# A nanobody against a DUF4124 protein from Comamonas kerstersii

The surface this nanobody covers combines helical faces with short strands and their adjoining loops. It belongs to a DUF4124 domain-containing protein from Comamonas kerstersii, and the sequence shown may be just one domain. Every structure and binding outcome here is a computational prediction, not a measurement.

Target: MQAAPETSAPDQDKAREAAQRKAEEDERKKHEARQAEVRRSNCQRARAMQASLQSGALHAYVNEKGERGLMTDAQRQAELQRTQAAIKDNCR

Starting nanobody: EVQLVESGGGLVQAGGSLRLSCVASGITDGLYTMAWYRQPPGNERDWVATIFLLSTTYADSVKGRFTVSRDNAKNTLYLQMNSLEPEDTATYYCWDVDSDIWGQGTLVTVSS

Backbone model:
Amino acid sequence: MQAAPETSAPDQDKAREAAQRKAEEDERKKHEARQAEVRRSNCQRARAMQASLQSGALHAYVNEKGERGLMTDAQRQAELQRTQAAIKDNCR
Amino acid sequence: EVQLVESGGGLVQAGGSLRLSCVASGITDGLYTMAWYRQPPGNERDWVATIFLLSTTYADSVKGRFTVSRDNAKNTLYLQMNSLEPEDTATYYCWDVDSDIWGQGTLVTVSS
């Protein structure tokens, strides 16, 4: 009477599936880490810009034609809104 | 004051890609408004793209093909150029708009 089980093809399939799940988990973690780093960098830059715009500092600005000028009050308010949106999206 | 040095230019075939770098040194605490310009041979300098902190704006001729990004840790501004065409041949310049400082330029030649 044979009592000891032998390794079969289904056991190798389970090992292969487990390795695939680990590889997918490792890649997901790397992707999440890269995204978190990007969000942190964006958050720091957005907060620095918010402080500069709120301070009233003079800023150069380039319009859609590539022409340099000083940032107007309207452009300042528009950039503050974009900056606040960036903070909401990246500083959580 | 800030100092800007572009690099990454070279010869590339049409349809190819190239990434330019603009490394800032010296006083780099600002760098809020930066731009890429290019000067085709025998022509005036043309605007390519502007980055204002996180907002990017592109000339129509490069939209969808060129992307500006930056790396705060390296004080480096990048220009990723994809689907290059012979008319993209030019010397590319990085400009810190706040201080009005230009880099020396890097030549990009796109062959057909």

Numbering runs sequentially along each chain and follows no antibody scheme. Each round mutates the parent, meaning the best design so far, and is compared with it.

## CDR1 and CDR2 along the target helices

Round 1, Y32R/L53A in CDR1 and CDR2, is predicted to diminish binding. In the parent, Tyr32 rests against the target's Met49 and His59, and Leu53 covers the target's Arg45, Ala46 and Met49. The variant cannot be placed reliably. Alanine removes hydrophobic bulk and arginine adds positive charge near the target's Arg45, so either could be responsible. Neither is kept.

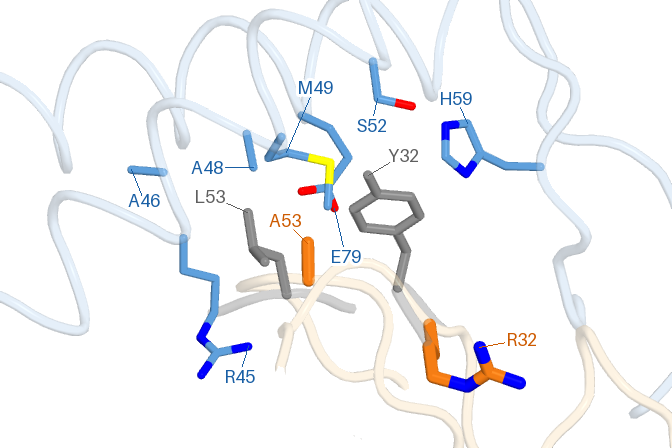
Y32R and L53A near the target's Arg45, Met49 and His59, with old side chains gray, new ones orange and target residues blue. Throughout, dashed lines are the polar contacts of just the one model drawn; some don't hold up in repeat predictions, and the text doesn't count them.

Round 2, T50F/L54F in CDR2, is predicted to boost binding. Thr50 meets only the target's Val62, whereas Phe50 also reaches Tyr61. Leu54 grazes the target's Asn42 and Ala86, while Phe54 settles against them and Ala46. Small alanines plausibly leave room for a ring, though this round cannot divide the credit. The double mutant becomes the parent.

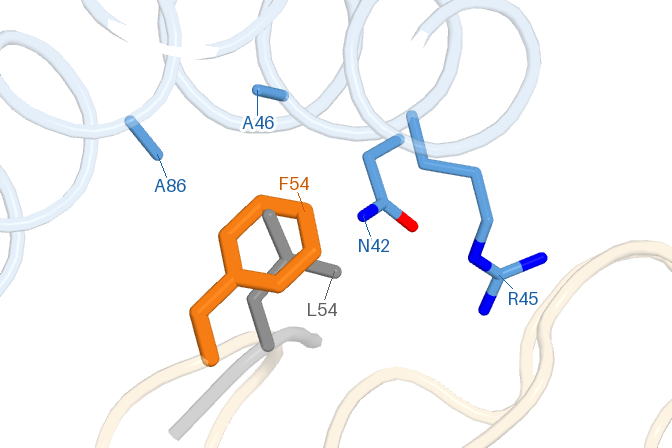
L54F beside the target's Asn42, Arg45, Ala46 and Ala86.

Round 3, F54E, is predicted to bind more weakly. The binder's glutamate hydrogen-bonds to the target's Asn42 but gives up the ring's contacts with Ala46 and Ala86. That alanine patch seems to favor nonpolar cover over a charged group, and Phe54 stays.

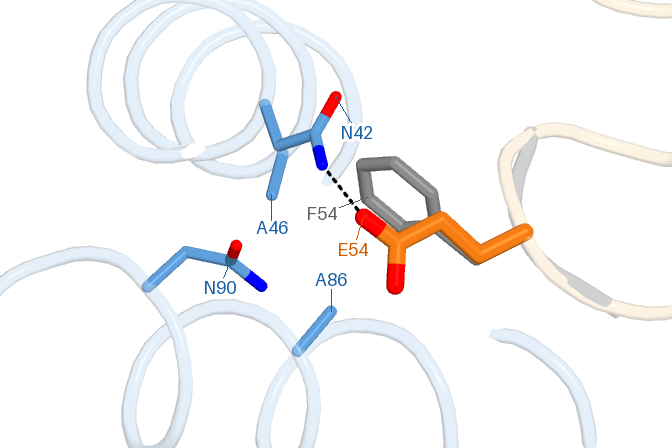
F54E with the target's Asn42, Ala46, Ala86 and Asn90.

## CDR1 and CDR3 beside the target strand

Round 4, G30S/V97F in CDR1 and CDR3, is far less likely to bind, by the model. The parent's Gly30 makes a backbone hydrogen bond to the target's Arg45. Its Val97 nestles among the target's Ala60, Val62 and Arg68, with a backbone bond to that arginine. No dependable complex emerges for the variant. Phenylalanine may crowd this spot, or serine may disturb a backbone shape that glycine allows. Both are dropped.

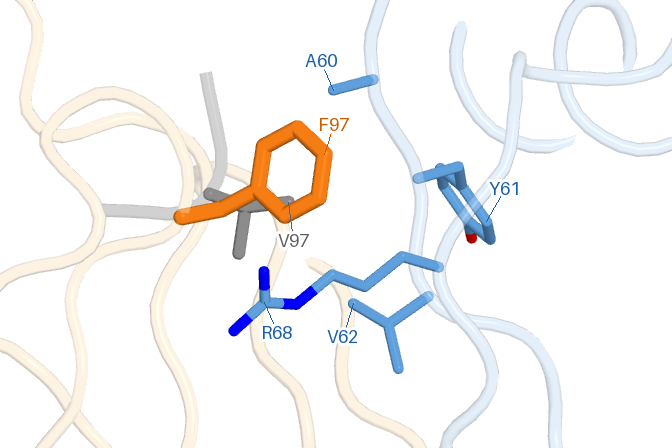
V97F among the target's Ala60, Tyr61, Val62 and Arg68.

Round 5, T33N in CDR1, is predicted to bind much more tightly. Thr33 hydrogen-bonds to the backbone of the target's Ala60 in the starting design, but only brushes it in the current parent. Asn33 restores the bond, perhaps because its amide reaches the strand more comfortably than threonine's hydroxyl. The binder's Tyr32 and Trp47 lose contact with the target's Arg45 and Lys65, respectively, yet the trade is favorable and Asn33 joins the parent.

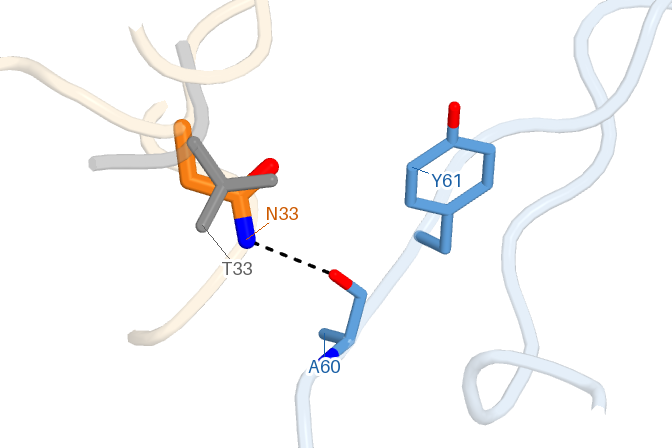
T33N next to the target's Ala60 and Tyr61.

## CDR2 and the neighboring loops

Round 6, S55T in CDR2, leaves predicted binding essentially unchanged. Threonine, like serine, hydrogen-bonds to the target's Glu79 and leans on Arg82. The hydroxyl is preserved and the extra methyl appears to add little. The parent retains Ser55.

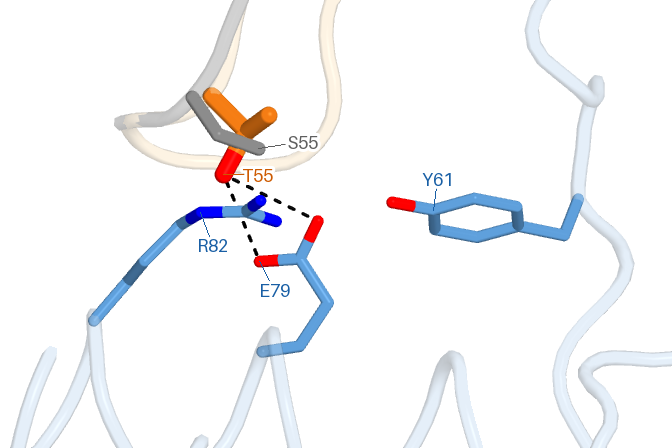
S55T with the target's Tyr61, Glu79 and Arg82.

Round 7 combines F50Y/V97Y/D100W across CDR2 and CDR3, and the predicted effect is strongly negative. The parent's Phe50 and Val97 lie along the target strand, while its Asp100 skims the target's Arg68. None of the replacements holds a stable contact. The nanobody shifts, separating its Tyr37 from the target's Gly66 and its Trp95 from the target's Arg68. Added bulk is a likely cause, but no single mutation can be blamed, and none is kept.

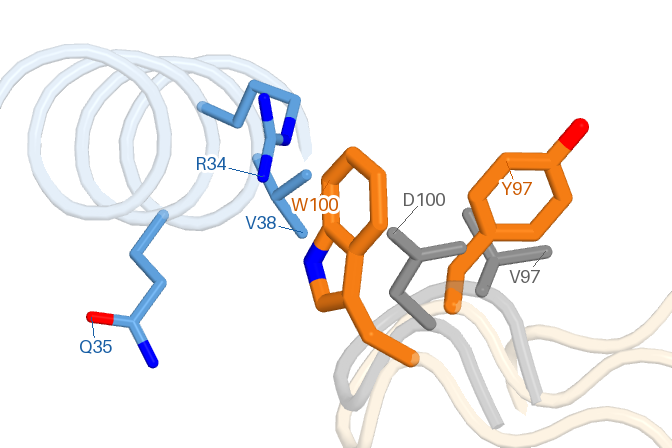
V97Y and D100W near the target's Arg34, Gln35 and Val38, with the old binder laid onto the new pose.

Round 8, N33I/S55V in CDR1 and CDR2, is predicted to diminish binding sharply. Ile33 touches the target's His59 instead of bonding to the Ala60 backbone. Val55 still meets the target's Arg82 but cannot hydrogen-bond to Glu79. A new salt bridge from the binder's Asp71 to the target's Arg34 does not compensate. The lost polar groups probably matter, so the parent stands.

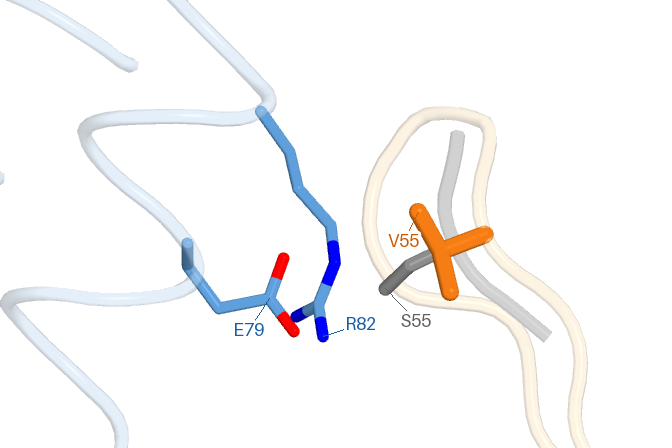
S55V facing the target's Glu79 and Arg82.

Round 9, F50L in CDR2, is less likely to bind, by the model. Leucine meets the same target residues as phenylalanine, Tyr61 and Val62, and nearby binder residues even gain contacts. The contacts therefore do not explain the decline. Phe50 remains.

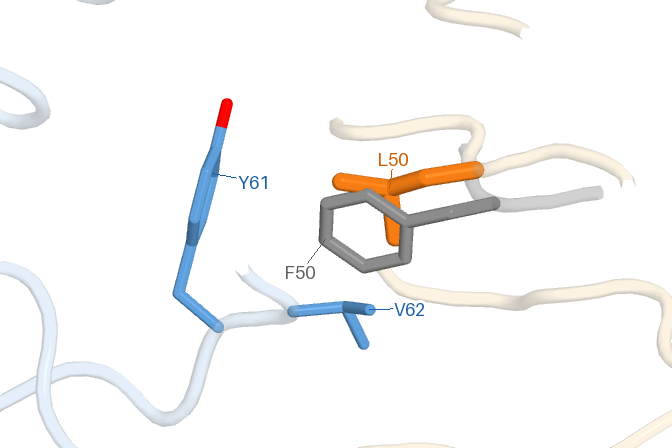
F50L against the target's Tyr61 and Val62.

## The aromatic side chains of CDR1 and CDR2

Round 10, D29W/F52N/V97D, spans all three CDRs and is predicted to bind far more weakly. The parent's Asp29 has no lasting contact, but its Phe52 sits among the target's Met49, His59, Tyr61, Met71 and Glu79. The variant has no trustworthy placement. Removing that central ring and putting a charge in Val97's largely nonpolar niche could each be costly. All three mutations are discarded.

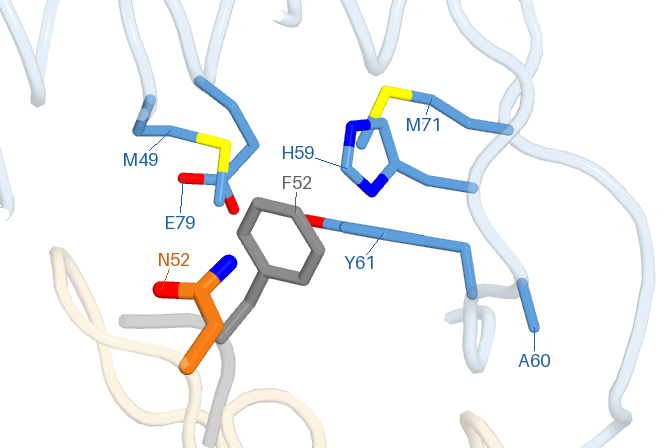
F52N near the target's Met49, His59, Tyr61 and Met71, with the variant laid onto the earlier design's pose.

Round 11, Y32H/V97Y in CDR1 and CDR3, has a strongly negative predicted effect. The parent's Tyr32 lies against the target's Met49 and hydrogen-bonds to His59, but the variant yields no reliable complex to compare. Crowding at binder position 97 would fit rounds 4 and 7 too, although valine is never replaced alone. The parent is unchanged.

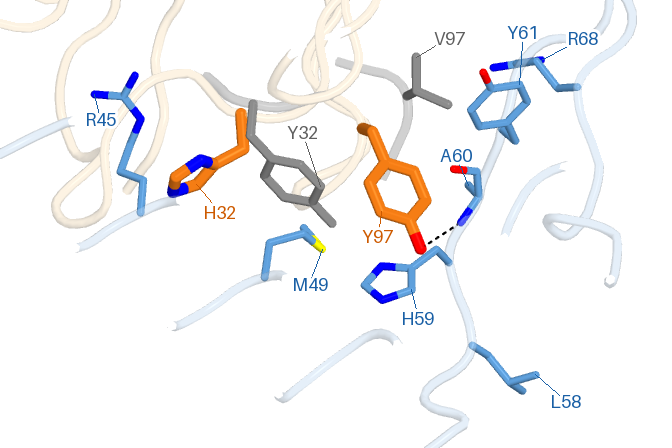
Y32H and V97Y with the target's Met49, His59, Ala60 and Arg68.

Round 12, F50R/F54N in CDR2, is much less likely to bind, by the model. Arg50 keeps the ring's contacts, adds hydrogen bonds to the target's Tyr61 and Val62 backbone, and forms a salt bridge with Glu79. However, it also approaches the target's positive Arg82, while Asn54 retains only a faint touch on the target's Ala86. Repulsion and lost nonpolar cover may outweigh the new bonds. Neither mutation carries forward.

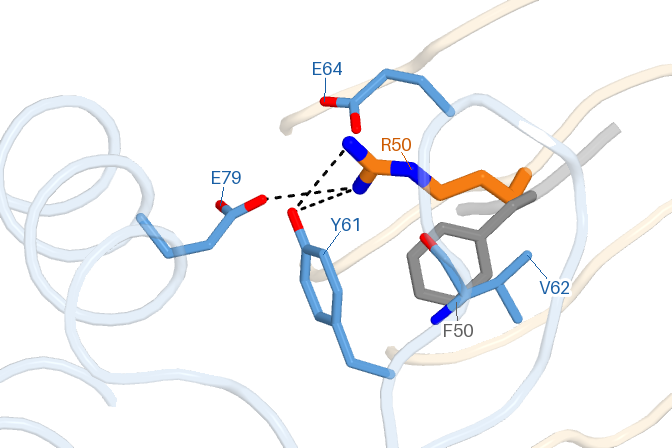
F50R with the target's Tyr61, Val62, Glu64 and Glu79.

## Around the target's Met49 and Tyr61

Round 13, the reversion F50T, has a roughly neutral predicted effect. Threonine keeps contact with the target's Val62 and lets go of Tyr61. The ring is evidently dispensable in this parent, which hints that Phe54 supplies much of round 2's gain. With no advantage to switching, Phe50 stays.

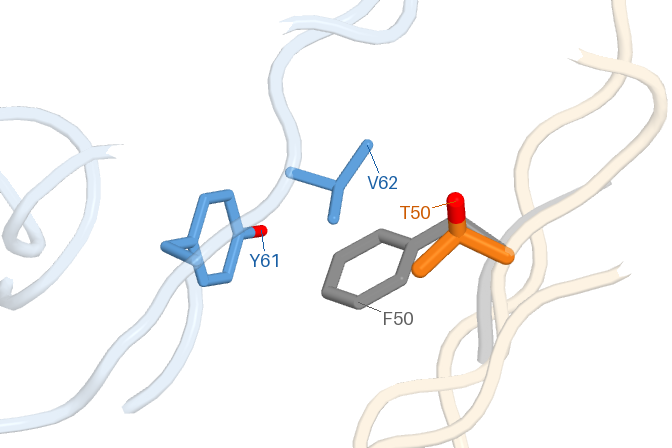
F50T beside the target's Tyr61 and Val62.

Round 14, Y32E in CDR1, is predicted to bind about as tightly as the parent. Glutamate still touches the target's Met49 and exchanges the His59 contact for a salt bridge with Arg45. Meanwhile, the binder's Phe54 slips off the target's Ala46. Gains and losses appear to cancel, and Tyr32 is retained.

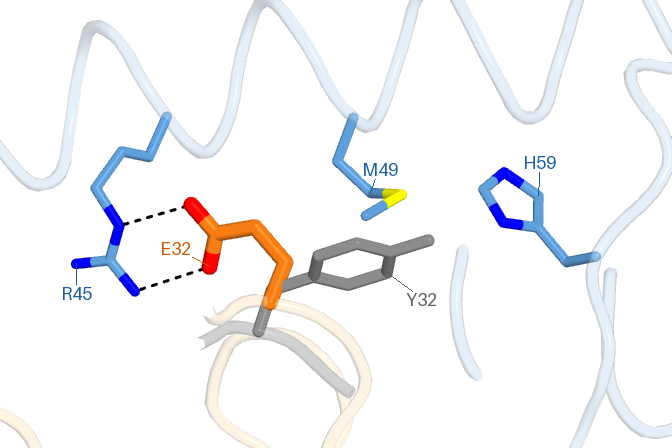
Y32E with the target's Arg45, Met49 and His59.

Round 15, F50V, is predicted to diminish binding. Valine reaches the target's Val62 but not Tyr61, and the binder's framework Trp47 loses its own contact with that target valine. Similarly sized threonine also misses Tyr61 without penalty, so size alone is no explanation. The Trp47 change may contribute. The parent stands.

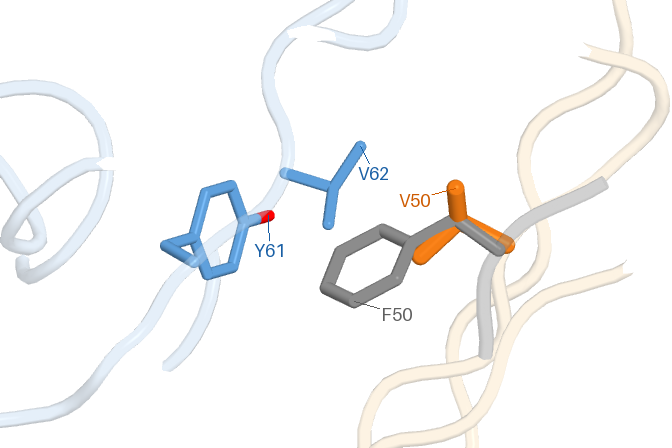
F50V next to the target's Tyr61 and Val62.

Round 16, F50V/S55L, is predicted to bind more weakly. Val50 again misses the target's Tyr61, and Leu55 touches the target's Arg82 without serine's hydrogen bond to Glu79. Since F50V alone already fares worse, the cost of leucine is unclear. Both are left behind.

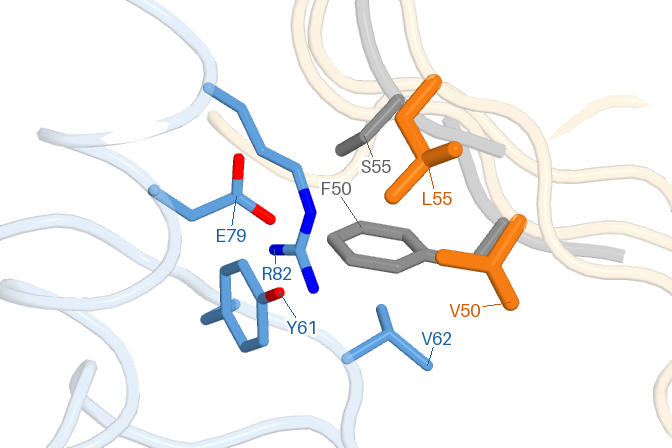
F50V and S55L with the target's Tyr61, Val62, Glu79 and Arg82.

Round 17, T57Y/W95F/D98N across CDR2 and CDR3, is predicted to boost binding. Thr57 has no consistent contact, whereas the longer Tyr57 hydrogen-bonds to the target's Tyr61, Glu79 and Arg82 and lies against that arginine. Phe95 preserves tryptophan's contact with the target's Arg68, and Asn98 preserves aspartate's backbone bond to it. Tyrosine offers the most visible explanation, but its effect is not isolated. All three are kept.

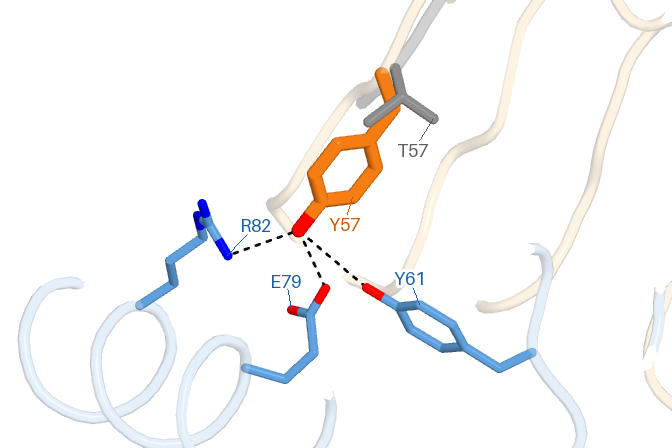
T57Y with the target's Tyr61, Glu79 and Arg82.

## What this surface wants

The best design overall carries T33N/T50F/L54F/T57Y/W95F/D98N. Its interface is modelled with confidence, and it is predicted to bind much more tightly than the starting nanobody.

Final nanobody: EVQLVESGGGLVQAGGSLRLSCVASGITDGLYNMAWYRQPPGNERDWVAFIFLFSTYYADSVKGRFTVSRDNAKNTLYLQMNSLEPEDTATYYCFDVNSDIWGQGTLVTVSS

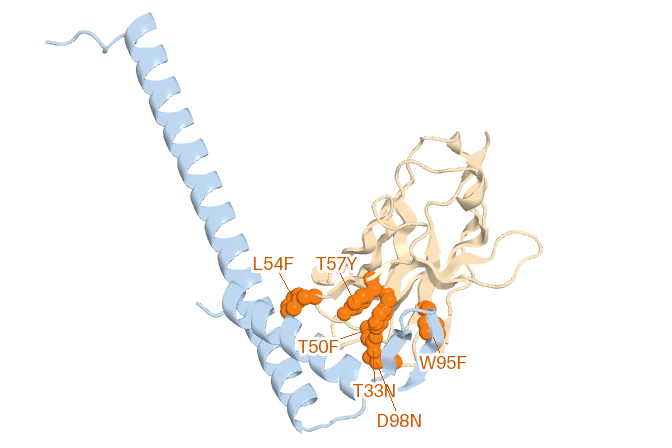
The whole final complex, with the target pale blue, the binder pale orange and side chains that differ from the start as orange spheres.

The predictions favor a hydrophobic CDR2 with well-placed polar groups around it. The binder's Phe52 and Leu53 cover the target's Met49 region, and Phe54 covers the target's Ala46 and Ala86. The clearest single gain comes from Asn33, which bonds to the target's Ala60 backbone. Near the target's Glu79 and Arg82, the model favors serine or threonine at binder position 55 and, as part of a combination, tyrosine at 57. In CDR3, compact Val97 fits against the target strand, while Phe95 and the backbone at 97 and 98 hold the target's Arg68.

Binder position 32 accepts tyrosine or glutamate, and position 50 accepts phenylalanine or threonine. The predictions argue against leucine or valine at 50 and glutamate at 54. On the weaker evidence of combined mutations, they also discourage bulky or charged residues at 97, loss of the ring at 52, and purely hydrophobic side chains at 33 and 55.